Interviewer: A phenylalanine lies at the heart of this site, within reach of both binder helices. The target is an archaeal winged helix DNA-binding domain-containing protein: MEKFVEETLPIPRELDPVLMNPKRFLIASLLYMLGPQTMSFIQKALKIPWGPLYTHLKRMEDEGYVRTRRVITPLGPRTMIELTERGIEAYKRLLNELQKITSLHMNSQRLGR

The starting design is an 80-residue minibinder: DRSRYLKWFRQVIKSFARLIKFAIKVLRKLLKKLYDDDDDDDDDDDDDDDPDPKKKIKPVLAQLEALRELFKALRKILKD

Computed backbone of the complex, before any changes:
Amino acid sequence: MEKFVEETLPIPRELDPVLMNPKRFLIASLLYMLGPQTMSFIQKALKIPWGPLYTHLKRMEDEGYVRTRRVITPLGPRTMIELTERGIEAYKRLLNELQKITSLHMNSQRLGR
Amino acid sequence: DRSRYLKWFRQVIKSFARLIKFAIKVLRKLLKKLYDDDDDDDDDDDDDDDPDPKKKIKPVLAQLEALRELFKALRKILKD
């Protein structure tokens, strides 16, 4: 019976390794909540140095979670970042897995386990 | 081993909670600076007639606070 806790905890593969990075998680969170944003906005909102920011976005893009678009505006070209449908689903899935942990723990404590 | 997995997970959740708290502070400050609401004191903080970005921002900040509370709860669970 001591193995119940081990069986209810998510295994690492259920926790998305791309999004289980604090900076990438927040990038995904902002894009999910706000929709498409400029790379400059993301950089300023999270105070991530430009090099690491590019690396994080590349990693997310390689996994198919974000796409970049260059848009030409009256103020010049801008790089827009947005979540793909795959990225939205991955973000929501990760949130759901984390919320399950809180729900299962509360139920286990109520039952005296 | 399972103890090592829990230790890793606890560290990651702690990092999430801390970074979300930081992001909330930075985002609130950034959005205020971009829109100069402090310099528009004559607007009387009654900008409902002219929809502005801070109405869009308040729901986002609330969602970030909810995320922060989720990770704080997870962190508490992993300490117990």

What kind of evidence do we have?

Designer: Every structure and binding outcome here is predicted by a model, not measured.

Interviewer: The first step makes binder edits R2->D, L27->A and L74->T. On the target, R2 forms a salt bridge with E6, L27 touches F41, and L74 meets L98, I101 and T102. What happens?

Designer: A large predicted loss, with no reliable placement of the binder. Charge repulsion and reduced hydrophobic packing could both contribute. The start remains the parent sequence, which changes only when a step ranks higher.

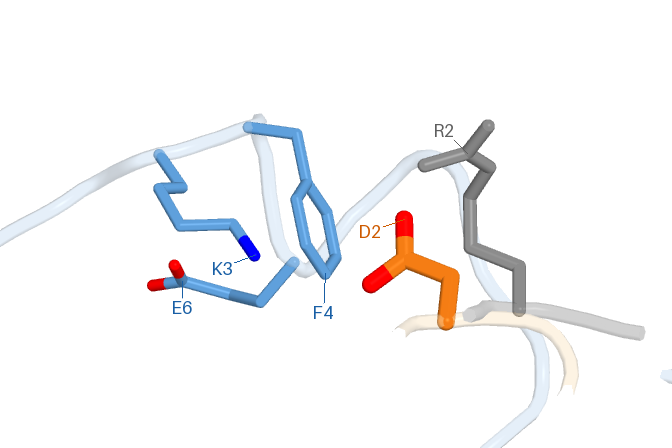
R2->D near target K3, F4 and E6, with the old side chain gray, the new one orange and target residues blue. Throughout, dashed lines are the polar contacts of just the one model drawn; only those that persist from model to model count as bonds in the text.

Interviewer: What about L67->S, in helix 2? The leucine rests against target F25, M33 and L95.

Designer: It ranks lower. Serine only grazes F25 and L95, and is probably too small and polar for this hydrophobic patch.

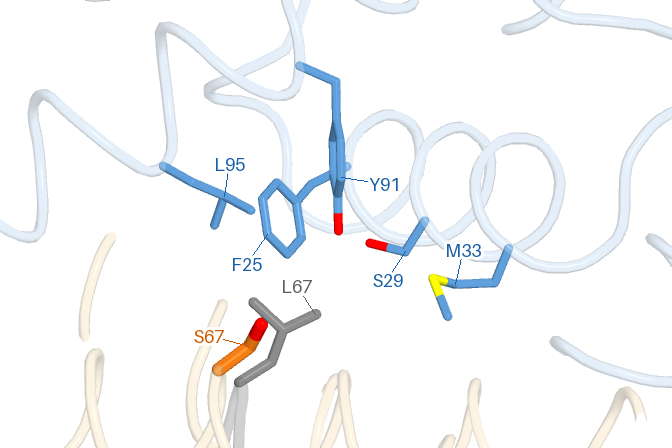
L67->S beside target F25, M33 and L95.

Interviewer: In helix 1, F16 contacts target M20, N21, P22 and F25. How does F16->Y fare?

Designer: The modelled interaction gets weaker. Tyrosine hydrogen-bonds to the M20 backbone and keeps the packing except at N21. Perhaps the longer side chain fits less comfortably.

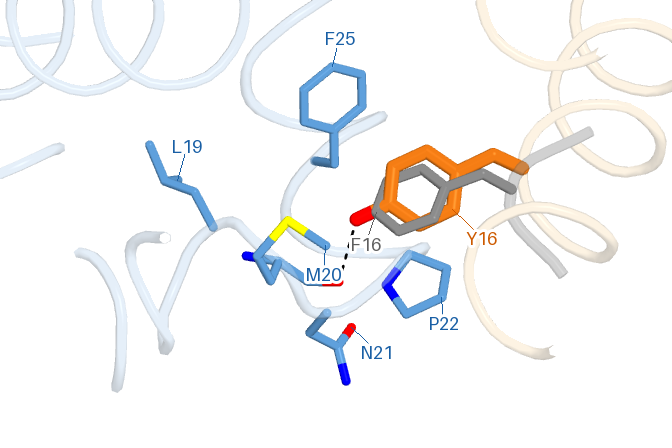
F16->Y among target M20, N21, P22 and F25.

Interviewer: And L19->D, replacing a helix 1 leucine that lies against target P22, K23 and L26?

Designer: A predicted gain, and it enters the parent sequence. Aspartate keeps the P22 contact and forms a salt bridge with K23, the likely benefit. Elsewhere, binder A23 reaches target L26, and binder K56 reaches target Q37 and F41.

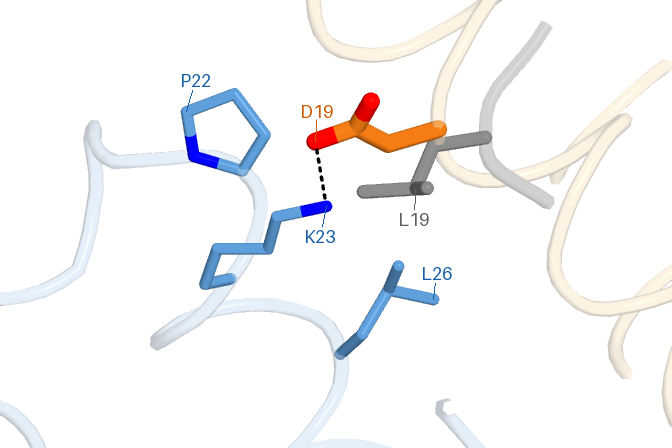
L19->D with target P22, K23 and L26.

Interviewer: Next, F16->H comes with L70->Q. F16 sits in the target's M20 to F25 patch, while L70, in helix 2, touches target L98, Q99 and T102.

Designer: The pair ranks higher, and both carry forward. Histidine hydrogen-bonds to the M20 backbone and packs against M20, P22 and F25; glutamine rests on Q99. A compact ring may make that bond more easily than tyrosine does, but neither edit is tested alone.

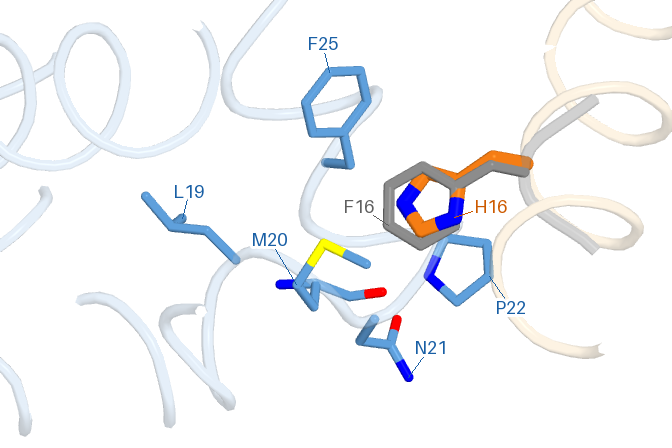
F16->H among target M20, N21, P22 and F25.

Interviewer: What of L6->D with I77->V? L6 contacts target L9, and I77, late in helix 2, contacts target H105.

Designer: That brings a predicted loss. Valine meets target H105 and M106, but aspartate only brushes target I11, and binder Y5 loses its hold on target P10 and P12. A charge beside that hydrophobic loop may unsettle the start of helix 1.

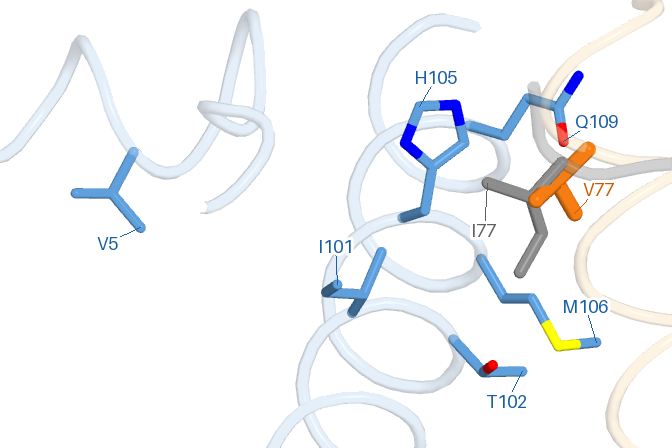
I77->V near target H105 and M106.

Interviewer: V26->A shortens a helix 1 side chain that leans on target K47. Does it matter?

Designer: The ranking is essentially unchanged, so the parent sequence keeps valine. Alanine still reaches K47, which may explain the tolerance.

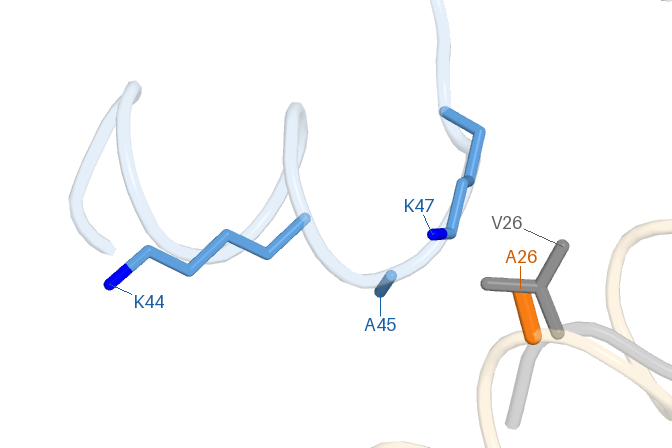
V26->A beside target K44, A45 and K47.

Interviewer: Now take L27->V, L64->H and D80->N. L27 touches target A45, L64 touches target M33, and the terminal D80 skims target M1 and E2.

Designer: The design ranks far lower, and its bound position is uncertain. Polar histidine may suit the M33 surface poorly, though the edits can't be separated.

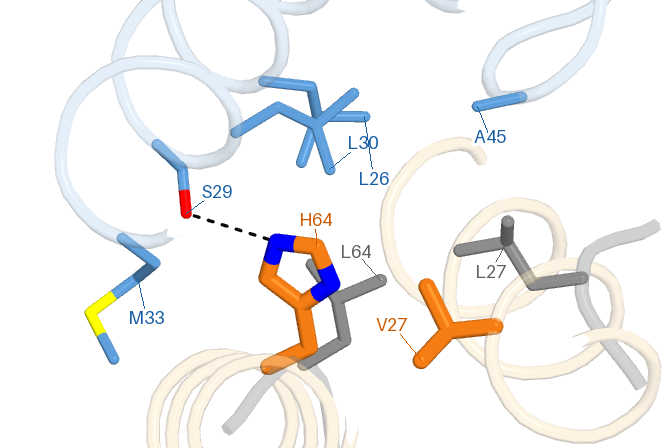
L64->H and L27->V near target L26, L30, M33 and A45.

Interviewer: V12, in helix 1, only just reaches target M20. What does V12->I do?

Designer: There is no clear predicted change, and valine stays. Isoleucine packs against target M20 and P22, so added contact need not improve a design.

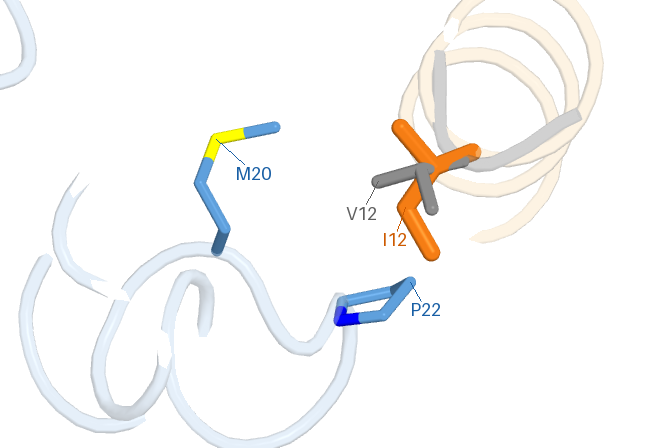
V12->I with target M20 and P22.

Interviewer: Consider L67->W, F71->V and I77->Y along helix 2. On the target, L67 meets F25, F71 meets F25 and L98, and I77 meets H105.

Designer: The modelled interaction gets much weaker, and no dependable arrangement emerges. The larger rings might crowd the interface while valine leaves a hollow beside F25.

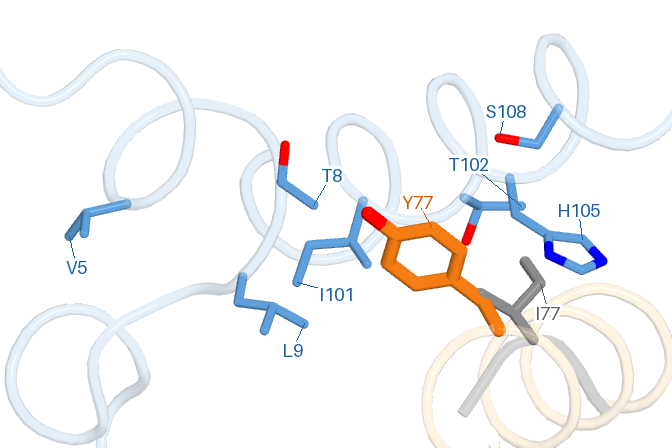
I77->Y near target I101, T102 and H105.

Interviewer: D19 rests on target P22 and pairs with target K23. How about D19->N?

Designer: The predicted loss is large. Asparagine still touches P22 and hydrogen-bonds to K23, but the binder shifts, and its Y5 and F9 leave target L9. Since the two side chains are similar in shape, the negative charge appears to be what matters.

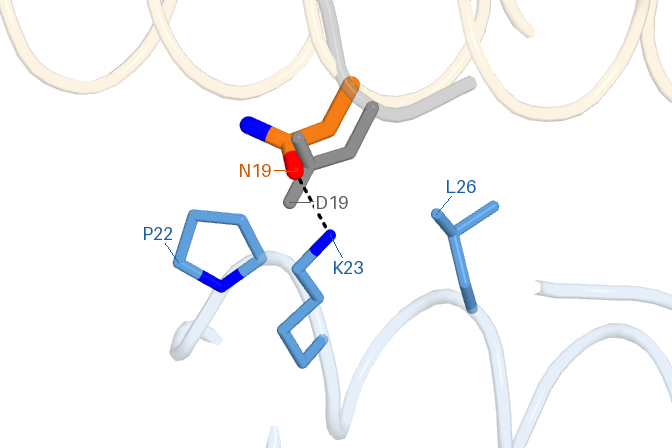
D19->N with target P22, K23 and L26.

Interviewer: Then come I20->K, L78->W and K79->H. I20 lies against target L26, L78 grazes target V5 and L9, and K79 has no consistent partner.

Designer: This ranks far lower, with no trustworthy pose. Lysine may be unwelcome on a hydrophobic surface, or tryptophan too bulky, but both are guesses.

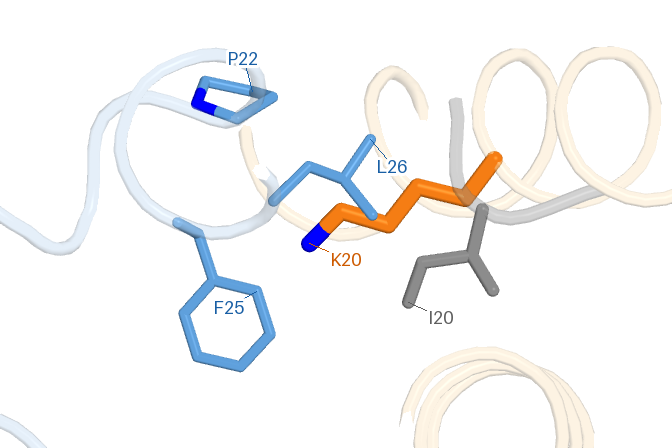
I20->K overlaid on the parent sequence's pose, near target P22, F25 and L26.

Interviewer: Suppose L27->S accompanies the reversion Q70->L. At present L27 contacts target A45, and Q70 contacts target Q99.

Designer: The modelled interaction weakens. Leucine packs against target L98 and Q99, but serine finds no lasting contact, and binder I20 and A23 come away from target L26. Losing L27 plausibly loosens that stretch of helix 1.

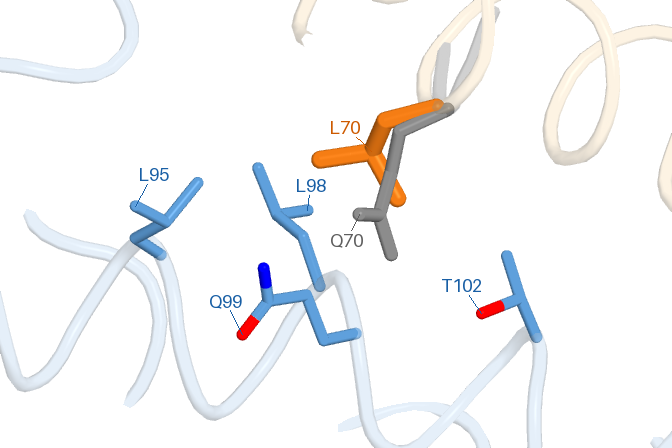
Q70->L beside target L95, L98, Q99 and T102.

Interviewer: Early in helix 2, we have P59->A, V60->L and Q63->F. P59 has no regular contact, V60 touches target M33 and L34, and Q63 touches that same M33. The result?

Designer: A predicted gain, and all three join the parent sequence. On the target, alanine brushes M33, leucine covers L30, M33 and L34, and phenylalanine lies against Y32, M33 and Y91. Binder Q70 also gains a hydrogen bond to target Q99. Fuller hydrophobic coverage probably helps, and removing proline may steady the helix, but the credit belongs to the group.

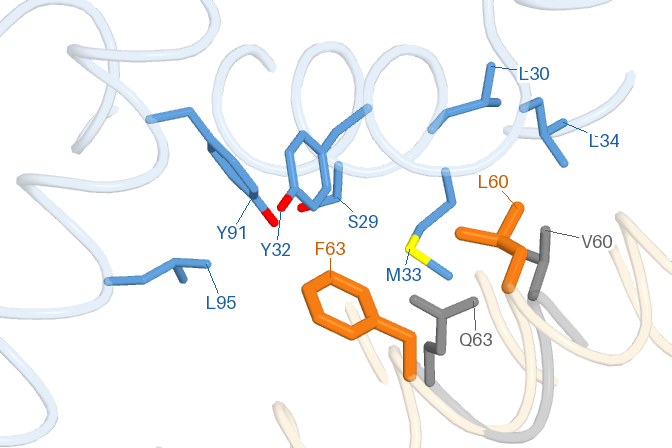
V60->L and Q63->F among target L30, Y32, M33, L34 and Y91.

Interviewer: What about Q70->L with D36->N and D80->N? Q70 now hydrogen-bonds to target Q99 and the L98 backbone. D36 has no stable contact, and D80 skims target M1 and E2.

Designer: It ranks about level, so the parent sequence stands. Leucine packs against target L98, Q99 and T102, while the asparagines behave like the aspartates. Packing may compensate for the lost hydrogen bonds.

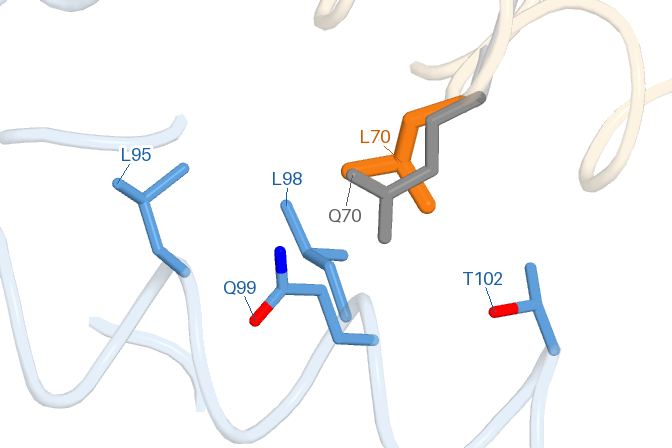
Q70->L with target L98, Q99 and T102.

Interviewer: And L27->S with L74->V? L27 sits on target A45, and L74 on target L98 and I101.

Designer: Together they rank lower. Serine hardly reaches A45, and valine keeps I101 but loses L98. Shortening both leucines likely thins the packing on both helices.

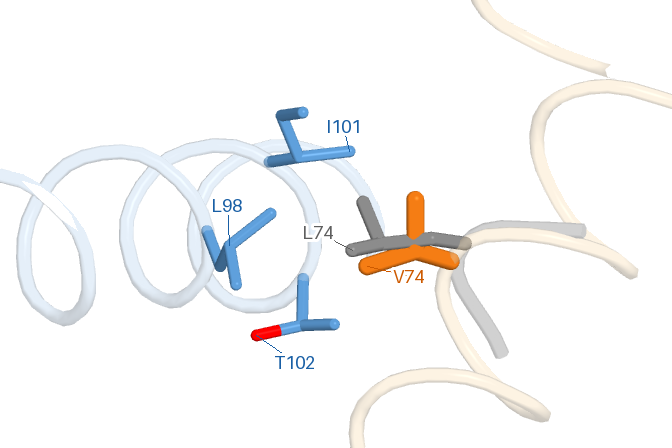
L74->V beside target L98, I101 and T102.

Interviewer: L78, near the end of helix 2, makes only glancing contact with target V5 and L9. What follows from L78->R?

Designer: A large predicted loss. Arginine finds no steady partner, the binder shifts, its F63 leaves target Y32, and its Q70 loses the bond to target Q99. Leucine's light contacts don't explain so large an effect; it may support the binder's own fold.

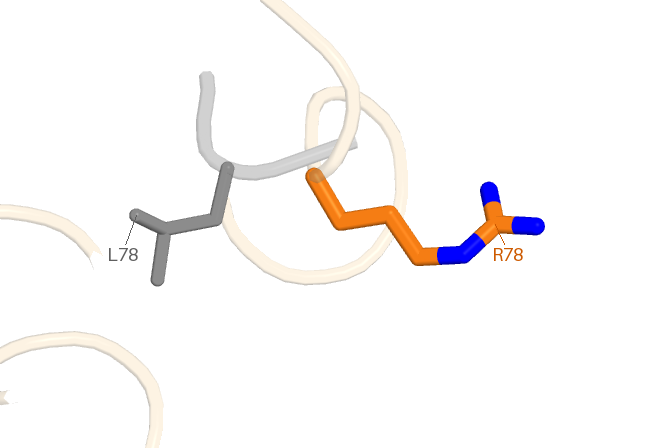
L78->R, with the old binder overlaid on the new pose and no target residue close enough to draw.

Interviewer: How do V12->L, K56->Y and Q70->A fare? V12 brushes target M20 and P22, K56 hydrogen-bonds to the target's L34 backbone, and Q70 bonds to target L98 and Q99.

Designer: The modelled interaction becomes far weaker, and the binder cannot be placed with confidence. Alanine offers neither glutamine's hydrogen bonds nor leucine's bulk, which may matter, although either other edit could be responsible.

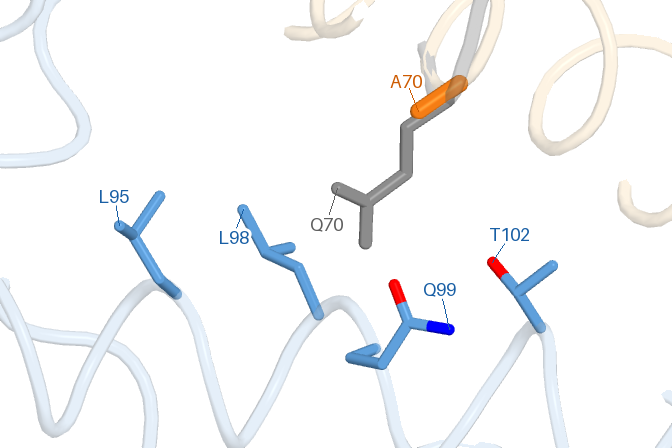
Q70->A overlaid on the parent sequence's pose, near target L98, Q99 and T102.

Interviewer: Which design comes out best overall?

Designer: The one carrying F16->H, L19->D, P59->A, V60->L, Q63->F and L70->Q. It ranks far higher than the start and has a confidently predicted interface: DRSRYLKWFRQVIKSHARDIKFAIKVLRKLLKKLYDDDDDDDDDDDDDDDPDPKKKIKALLAFLEALREQFKALRKILKD

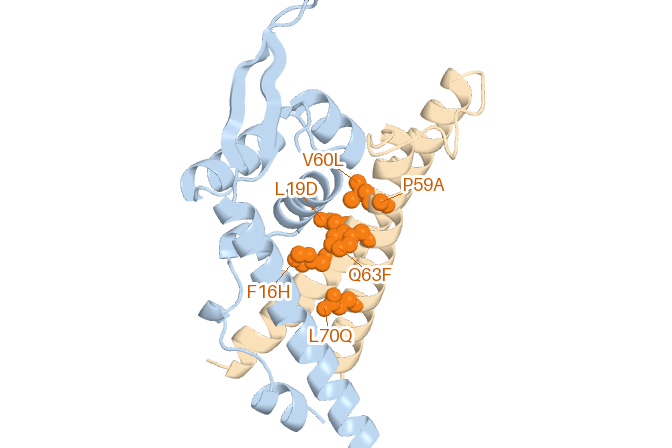
The final complex, with the target pale blue, the binder pale orange and side chains that differ from the start as orange spheres.

Interviewer: So what does this target want from a binder?

Designer: The predictions favor a hydrophobic face with a few well-placed polar groups. On helix 1, that means a negative charge at 19 opposite target K23, and apparently a compact ring such as histidine at 16, bonding to the target's M20 backbone. Binder Y5 and F9 cover the target's loop from L9 to L15, and leucine at 27 meets target A45.

On helix 2, they favor large hydrophobic residues at 60 and 63 around target M33, with binder L67, F71 and L74 covering target F25, L98 and I101. Position 70 seems to accept glutamine or leucine.

They argue against serine at 67, tyrosine at 16, neutral asparagine at 19 and arginine at 78. Shrinking binder residues 27, 71 or 74 also looks unfavorable, though that evidence comes only from combined edits.